Fitting a nanobody to a SiaC family protein

How does a binder hold a surface where oily side chains lie among charged ones? Nonpolar groups gain from leaving water, but a covered charge needs a partner to replace the water it loses. This site, a set of strands with neighboring loops and the end of a helix, poses both demands. The target is a SiaC family regulatory phosphoprotein domain-containing protein from Bacteroidota, possibly just one domain of it.

Target sequence: MSIEIIQPGSNNIPRITYDQDEDVLSITGRSIAERPEIIYAPLEEWIRAHLNRFTALRLVIFLEYINSGSSKALRDVLRMISGYRAPRYRIRITWLYEEDDEAMHELGEHYRDAAGVNMDVQMVL

Starting nanobody: EVQLVESGGGLVQPGGSLRLSCAASGFDSEYAFMYWVRQAPGKGLEWVSEIMQAFGLIKYPQSVRGRFTISRDNAKNTLYLQMNSLRPEDTAVYYCAKERARFPTDDDVEGLDVRGQGTLVTVSS

Co-folded model of the target and the binder:
């Protein structure tokens, strides 16, 4: 089993990992960095490079909190992914939120609508 | 090589219970997406449950919600489906499946998920 750590994460910076064997990219933790482009621009480039080489990706987003700057950066990443519409692409995106976290629930719904991306918004059991 | 072997099917009366098992080998990541599907006689495949262990993602369609429970034992690399309150319409061949990942040296664009041979569940008086 091989996990690539794209972003190790901290109290203010989300952890971003890629499981090469399962083709699963995960964004977890808290995303409240003052300069979110340092995190999300490399992520966007990574995803673009990945989809330029492969046609499948499963993205899982499970955030405890996200500030407004990071929220905009993440939305832009999702919008970029939505442009991969050719039938050969098999991209699945899941937004997870904890029970009682209505703010993250509503945010996931908003991203799905605003980014025009087919994303599953689901409560963690 | 990924292998999945289902077991635990049989004949059961309406209202009864049955537990299906799926022995998995060739992978052991908690990031794997695994699921159960079923095929009733003369029908297409119907999704029954999905699990991704790493973040506690568990899904059921309305037709089985509250009656079926999916779980995974990571130590044994085994997937389970507990089926309660069984009905005649649950009669089907049940398959365990794993979502297939893609790698740089594998150009299988239309590769479907890996699944086992199936186990027959018959619900009848």
């Amino acid at each position: 089993m091989s996990i690539e750590i794209i972003q190790p994460g901290s109290n203010n910076i989300p952890r971003i990992t890629y499981d090469q064997d399962e083709d699963v990219l995960s964004i977890t933790g808290r995303s409240i960095a003052e300069r979110p482009e340092i995190i999300y621009a490399p992520l966007e480039e990574w995803i673009r490079a990945h989809l330029n080489r492969f046609t499948a990706l499963r993205l899982v987003i499970f955030l405890e909190y996200i500030n407004s700057g990071s929220s905009k950066a993440l939305r832009d990443v999702l919008r970029m992914i939505s442009g991969y519409r050719a039938p050969r692409y098999r991209i699945r995106i899941t937004w997870l939120y904890e029970e009682d976290d209505e703010a993250m629930h509503e945010l996931g719904e908003h991203y799905r609508d605003a980014a025009g991306v087919n994303m599953d918004v689901q409560m963690v059991l | 090589e990924v292998q999945l072997v289902e077991s635990g099917g049989g004949l059961v009366q309406p209202g009864g219970s049955l537990r299906l098992s799926c022995a998995a080998s060739g992978f052991d990541s908690e990031y794997a997406f695994m699921y159960w599907v079923r095929q009733a006689p003369g029908k297409g495949l119907e999704w029954v449950s999905e699990i991704m262990q790493a973040f506690g993602l568990i899904k059921y369609p309305q037709s089985v919600r509250g009656r079926f429970t999916i779980s995974r034992d990571n130590a044994k690399n085994t997937l389970y489906l507990q089926m309660n309150s069984l009905r005649p319409e649950d009669t089907a061949v049940y398959y365990c499946a794993k979502e297939r990942a893609r790698f740089p040296t594998d150009d299988d664009v239309e590769g479907l998920d890996v699944r086992g041979q199936g186990t027959l569940v018959t619900v009848s008086s």

Numbering runs sequentially along each chain, not by an antibody scheme, and CDR1, CDR2 and CDR3 are the nanobody's binding loops. All structures and outcomes here are computed rather than measured, and real binding may differ. Each variant is made from, and compared with, the best design so far, called the working design.

In the binder's CDR2, Phe55 lies across the target's Ser26, Thr28, Val60, Phe62 and Leu96. Is phenylalanine 55 to threonine an upgrade? No, it is predicted to be a large downgrade. No reliable binding arrangement emerges, perhaps because a short, polar side chain cannot cover these strands as the ring does.

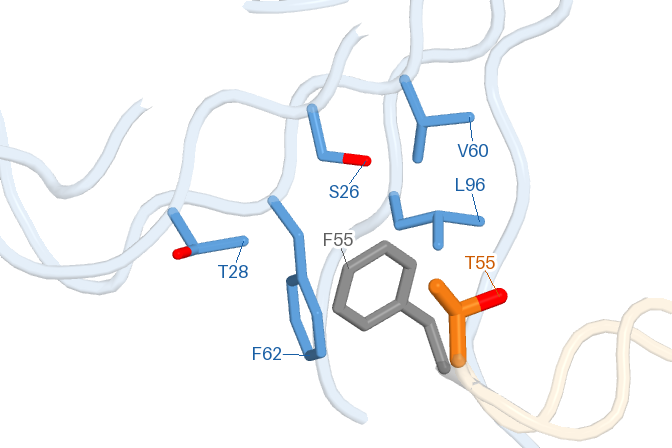
Phenylalanine 55 to threonine, laid onto the earlier pose, with the old side chain gray, the new one orange, and target residues Ser26, Thr28, Val60, Phe62 and Leu96 blue. These views use one predicted model apiece and draw its polar contacts as dashes; some don't hold up in repeat predictions, and the text doesn't count them.

Ser29, in CDR1, hydrogen bonds to the target's Asp19 and touches its Met1 and Glu22. Is serine 29 to lysine expected to enhance or reduce affinity? It is expected to reduce it sharply. The binder's placement becomes uncertain. Lysine's charge suits the acidic neighbors, but its length probably does not suit serine's close approach.

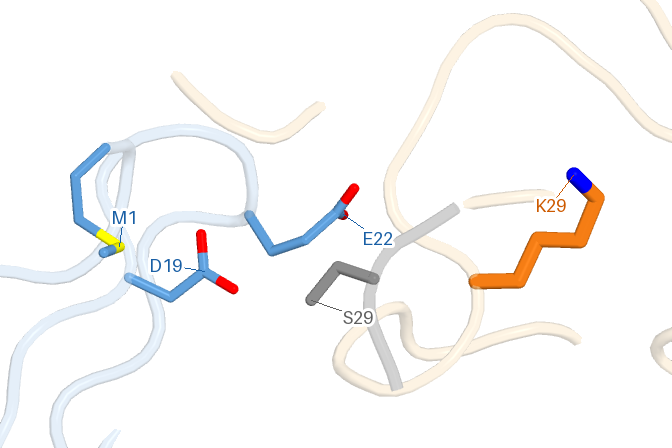
Serine 29 to lysine, beside target Met1, Asp19 and Glu22.

In CDR3, Phe103 only grazes the target's Phe54. Would phenylalanine 103 to tryptophan strengthen the grip? No, predicted binding stays roughly where it was, and phenylalanine remains. Tryptophan makes the same glancing contact, while the binder's Ser29 leaves target Met1. The extra ring surface apparently goes unused.

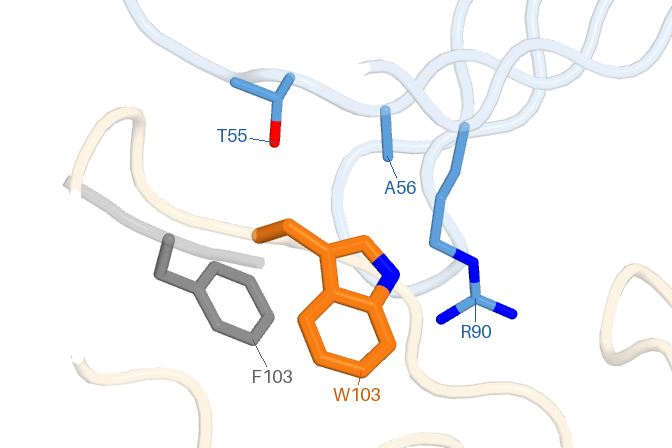
Phenylalanine 103 to tryptophan, with the old binder laid onto the new pose, near target Thr55, Ala56 and Arg90.

Tyr31 of CDR1 rests against the target's Ile3, Asp19, Glu22 and Val24. Does tyrosine 31 to serine hurt or help? It hurts predicted binding badly, leaving no trustworthy pose. Serine keeps a hydroxyl, so the loss probably lies in the ring's reach and packing surface.

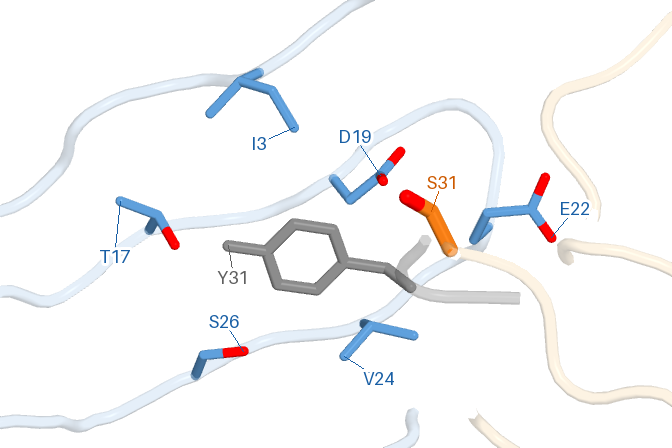
Tyrosine 31 to serine, among target Ile3, Asp19, Glu22 and Val24.

Return to the binder's Phe55, on the strand patch around target Val60 and Leu96. Is phenylalanine 55 to leucine an upgrade? No, the prediction is a steep downgrade, with no dependable complex. Since leucine and threonine both fall short, the patch seems to need a broad, flat ring, beyond mere oiliness.

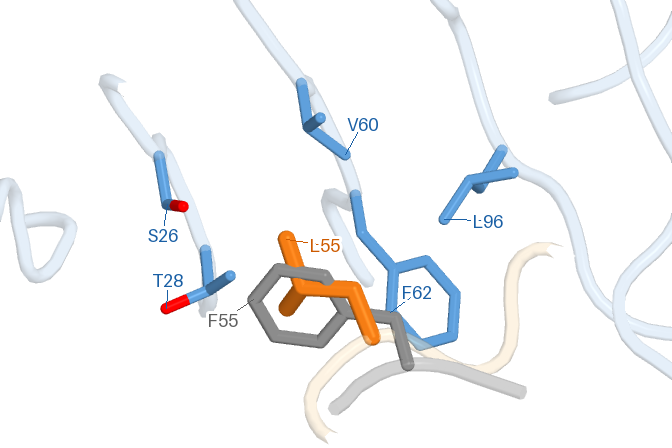
Phenylalanine 55 to leucine, over target Ser26, Thr28, Val60, Phe62 and Leu96.

Phe33 of CDR1 contacts the target's Val24, Arg58 and Val60. Should we expect phenylalanine 33 to tryptophan to raise or lower affinity? It is expected to raise it, and this variant becomes the working design. Trp33 lies against target Arg58 and Arg92. Arg58 gives up its salt bridge to the binder's Glu50 and gains hydrogen bonds to the backbone of binder Arg100 and Ala101. Tryptophan's electron-rich rings suit positive side chains and may help position Arg58 for those bonds.

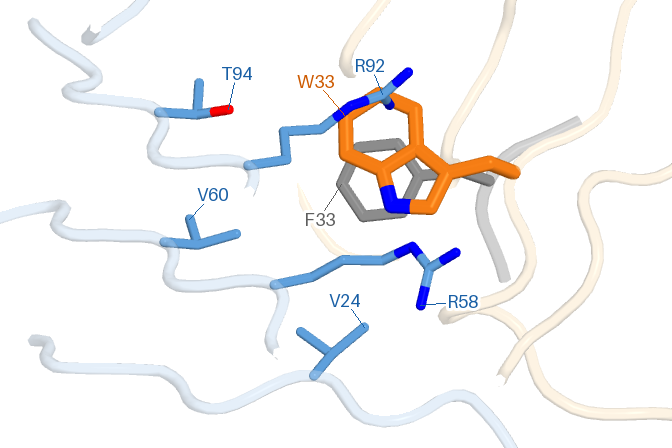
Phenylalanine 33 to tryptophan, with target Val24, Arg58, Val60 and Arg92.

Thr105, in CDR3, has no lasting contact with the target. Would threonine 105 to valine tighten the grip? Yes, modelled binding strengthens, and the mutation is carried forward. Val105 nestles against target Asn52, Arg53, Phe54 and Thr55, bonding backbone to backbone with Arg53. The binder's Phe103 gains backbone hydrogen bonds to target Thr55 and contact with Ala56. Trading a hydroxyl for a methyl plausibly lets this stretch shed water and settle onto the target.

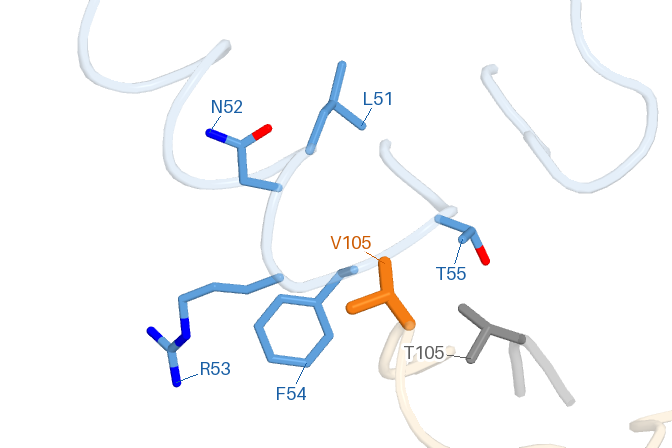
Threonine 105 to valine, with the old binder laid onto the new pose, beside target Leu51 through Thr55.

Ala32 in CDR1 sits against the target's Glu22. Does alanine 32 to tyrosine help or hurt? It greatly hurts computed binding. The nanobody can no longer be placed with confidence, and a reasonable guess is that a ring cannot fit where a methyl does.

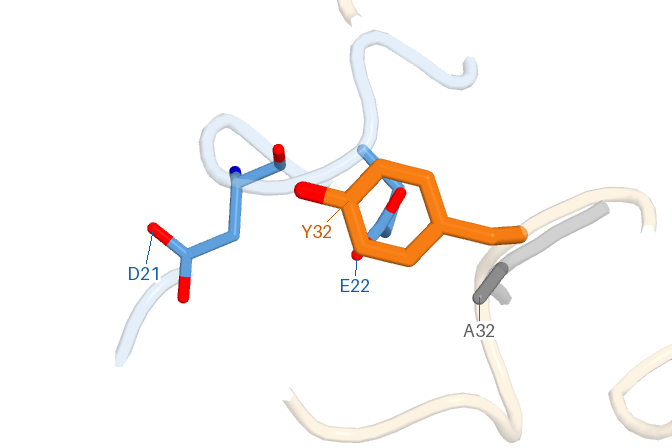
Alanine 32 to tyrosine, laid onto the earlier pose, near target Asp21 and Glu22.

Leu57 of CDR2 leans on the target's Thr94, Leu96 and Gln122. Is leucine 57 to glycine an upgrade? No, it is a major predicted downgrade, and the pose is unresolved. Glycine removes a fitted side chain and loosens the backbone, and either could be responsible.

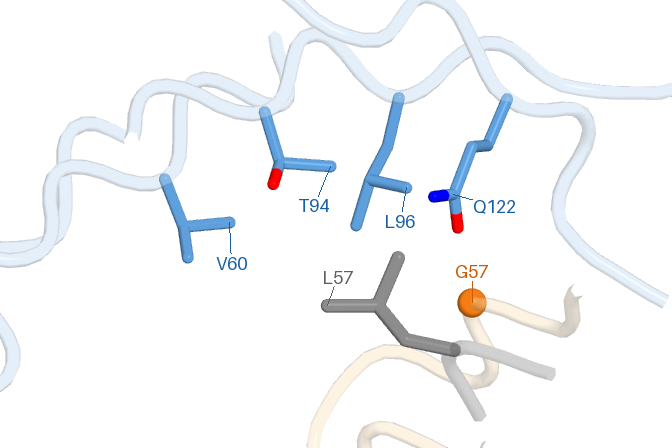
Leucine 57 to glycine, with target Val60, Thr94, Leu96 and Gln122.

Lys98 of CDR3 forms a salt bridge with the target's Glu22. Is lysine 98 to arginine likely to enhance or reduce affinity? A large reduction is expected. No convincing complex appears, although the charge is unchanged. Arginine's longer reach and wider tip may not fit here.

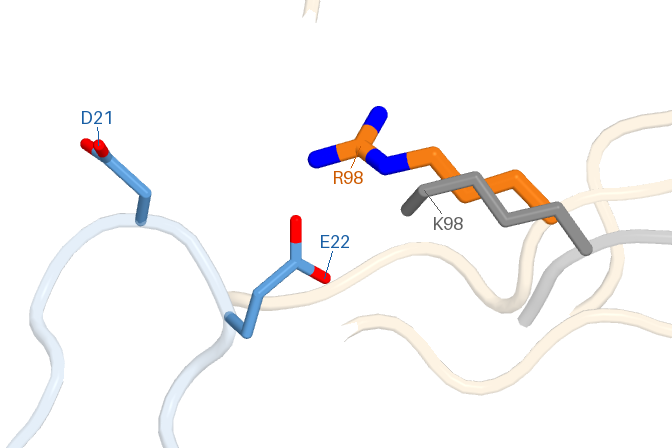
Lysine 98 to arginine, beside target Asp21 and Glu22.

The binder's Phe103 now touches target Ala56 and Arg90, while its backbone bonds to Thr55. Would phenylalanine 103 to leucine strengthen the hold? Yes, binding is predicted to strengthen, and leucine joins the working design. The backbone bonds survive without the ring's contacts. The binder's Ala101 now meets target Asp23, and its Arg102 gains a salt bridge and a backbone hydrogen bond there, though binder Leu57 and Pro104 lose some packing. A smaller side chain may let the loop sit better against Asp23.

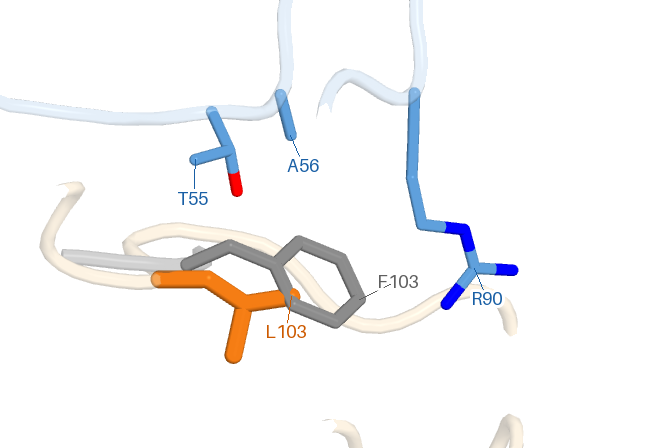
Phenylalanine 103 to leucine, near target Thr55, Ala56 and Arg90.

Arg100 of CDR3 engages target Arg58 only through its own backbone. Does arginine 100 to tryptophan hurt or help? It hurts modelled binding severely. That bond persists, but binder Ala101 leaves target Asp23, and Arg102 beside it loses hydrogen bonds to target Gln20 and Asp23. The mutation seems to act indirectly, by reshaping the loop.

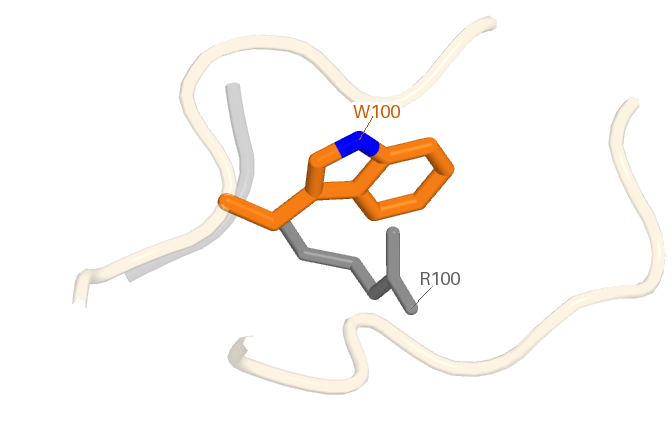
Arginine 100 to tryptophan, with no target residue near enough to draw.

The binder's Leu57 now rests on target Thr94 and Leu96. Is leucine 57 to tyrosine an upgrade? No, it is computed to be a large downgrade. Tyrosine keeps those contacts, reaches target Gln122 and hydrogen bonds to Asp120. However, binder Lys59 leaves Gln122, and binder Arg102 trades its salt bridge and hydrogen bond with target Asp23 for simple contact. The added bulk may shift the binder, making local gains costly elsewhere.

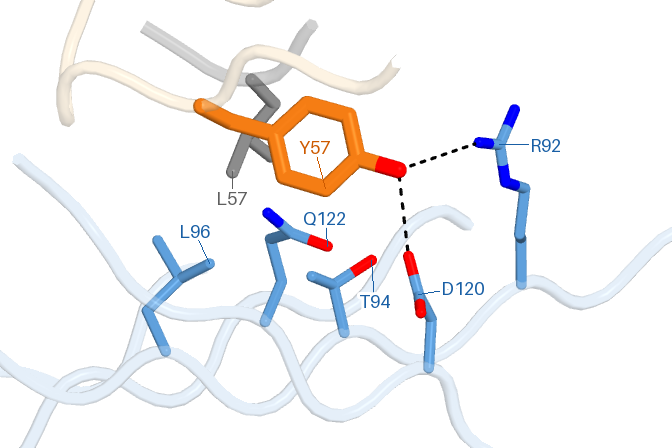
Leucine 57 to tyrosine, among target Thr94, Leu96, Asp120 and Gln122.

Arg102 of CDR3 hydrogen bonds to target Tyr18, Gln20 and Asp23, pairs with the charge of Asp23, and lies against Gln20 and Phe54. Should arginine 102 to threonine raise or lower affinity? It is expected to lower it greatly. Threonine merely touches Asp23 and Phe54, and binder Ala101 loses Asp23. Both length and charge probably sustain this polar network.

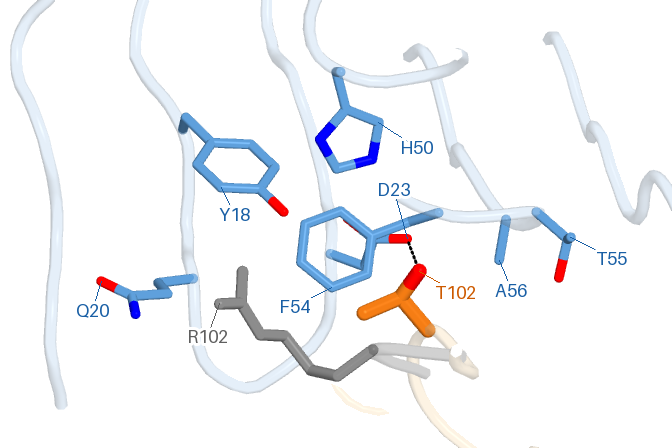
Arginine 102 to threonine, with target Tyr18, Gln20, Asp23 and Phe54.

Next door in CDR3, Ala101 tucks against target Glu22 and Asp23. Would alanine 101 to asparagine improve the grip? No, the predicted grip is far weaker, with no settled pose to inspect. A larger, polar group may crowd this close approach to the acidic loop.

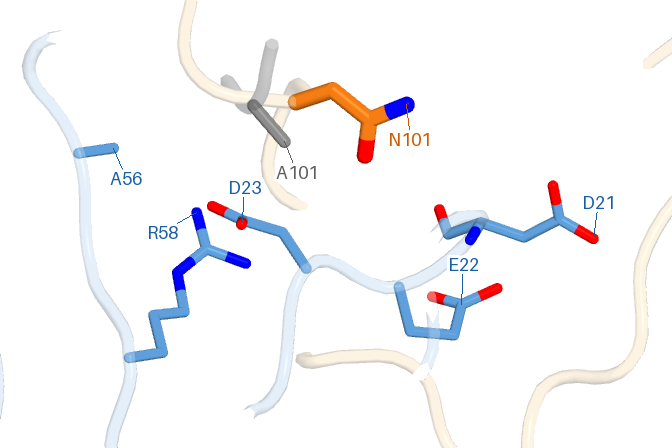
Alanine 101 to asparagine, near target Asp21, Glu22, Asp23 and Arg58.

The binder's Tyr31 still covers target Ile3, Asp19, Glu22 and Val24. Does tyrosine 31 to arginine help or hurt? It hurts predicted binding a great deal. Arginine forms salt bridges with target Asp19 and Asp21, and some contacts appear elsewhere. But the ring's packing is gone, binder Trp33 leaves target Arg92, and binder Phe55 leaves target Ser26. As with serine, the missing ring seems decisive.

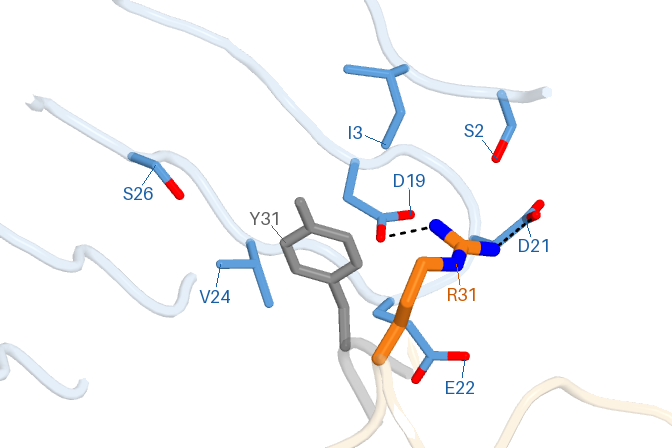
Tyrosine 31 to arginine, among target Ile3, Asp19, Asp21, Glu22 and Val24.

Val105 of CDR3 lies along target Asn52 through Thr55, its backbone bonded to Arg53. Is valine 105 to aspartate an upgrade? No, it is a severe predicted downgrade. Aspartate finds no stable contact, binder Arg102 loses its hydrogen bonds to target Tyr18 and Gln20, and binder Ala101 leaves Asp23. Like threonine, aspartate probably prefers water to this surface, despite the arginine nearby.

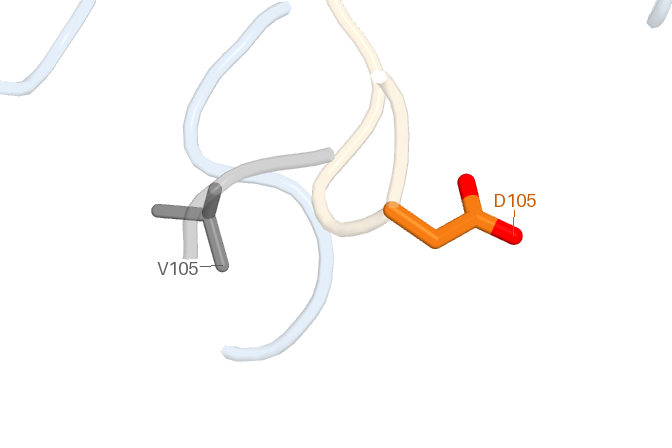
Valine 105 to aspartate, with the old binder laid onto the new pose and no target residue near enough to draw.

The best design of the series thus combines phenylalanine 33 to tryptophan, threonine 105 to valine and phenylalanine 103 to leucine. It is predicted to bind far better than the start, with a confidently modelled interface.

Final sequence: EVQLVESGGGLVQPGGSLRLSCAASGFDSEYAWMYWVRQAPGKGLEWVSEIMQAFGLIKYPQSVRGRFTISRDNAKNTLYLQMNSLRPEDTAVYYCAKERARLPVDDDVEGLDVRGQGTLVTVSS

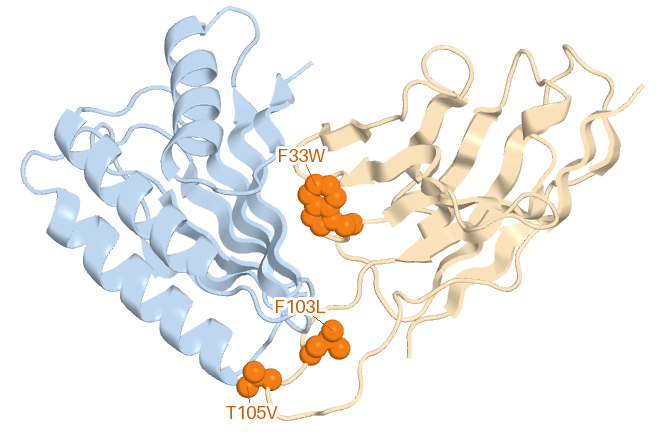
The whole final complex, with the target pale blue, the binder pale orange, and the changed side chains Trp33, Leu103 and Val105 as orange spheres.

What, then, does this target want? The predictions favor aromatic rings at binder Tyr31 and Phe55, a medium-sized nonpolar Leu57 on the strands, and Trp33 against target Arg58 and Arg92. Beside the target's acidic loop, they favor small binder residues at Ser29, Ala32 and Ala101, with Lys98 paired to target Glu22 and Arg102 to target Asp23. The binder's Glu50, Lys59 and Glu99 also form salt bridges, though no variant tests them.

Along CDR3, the predictions favor side chains that appear to let the backbone bond to the target: Arg100, Leu103 and a nonpolar Val105. They disfavor removing the rings at 31 and 55, enlarging the small residues, making 57 much smaller or bulkier, and introducing a charge merely because an opposite one lies nearby.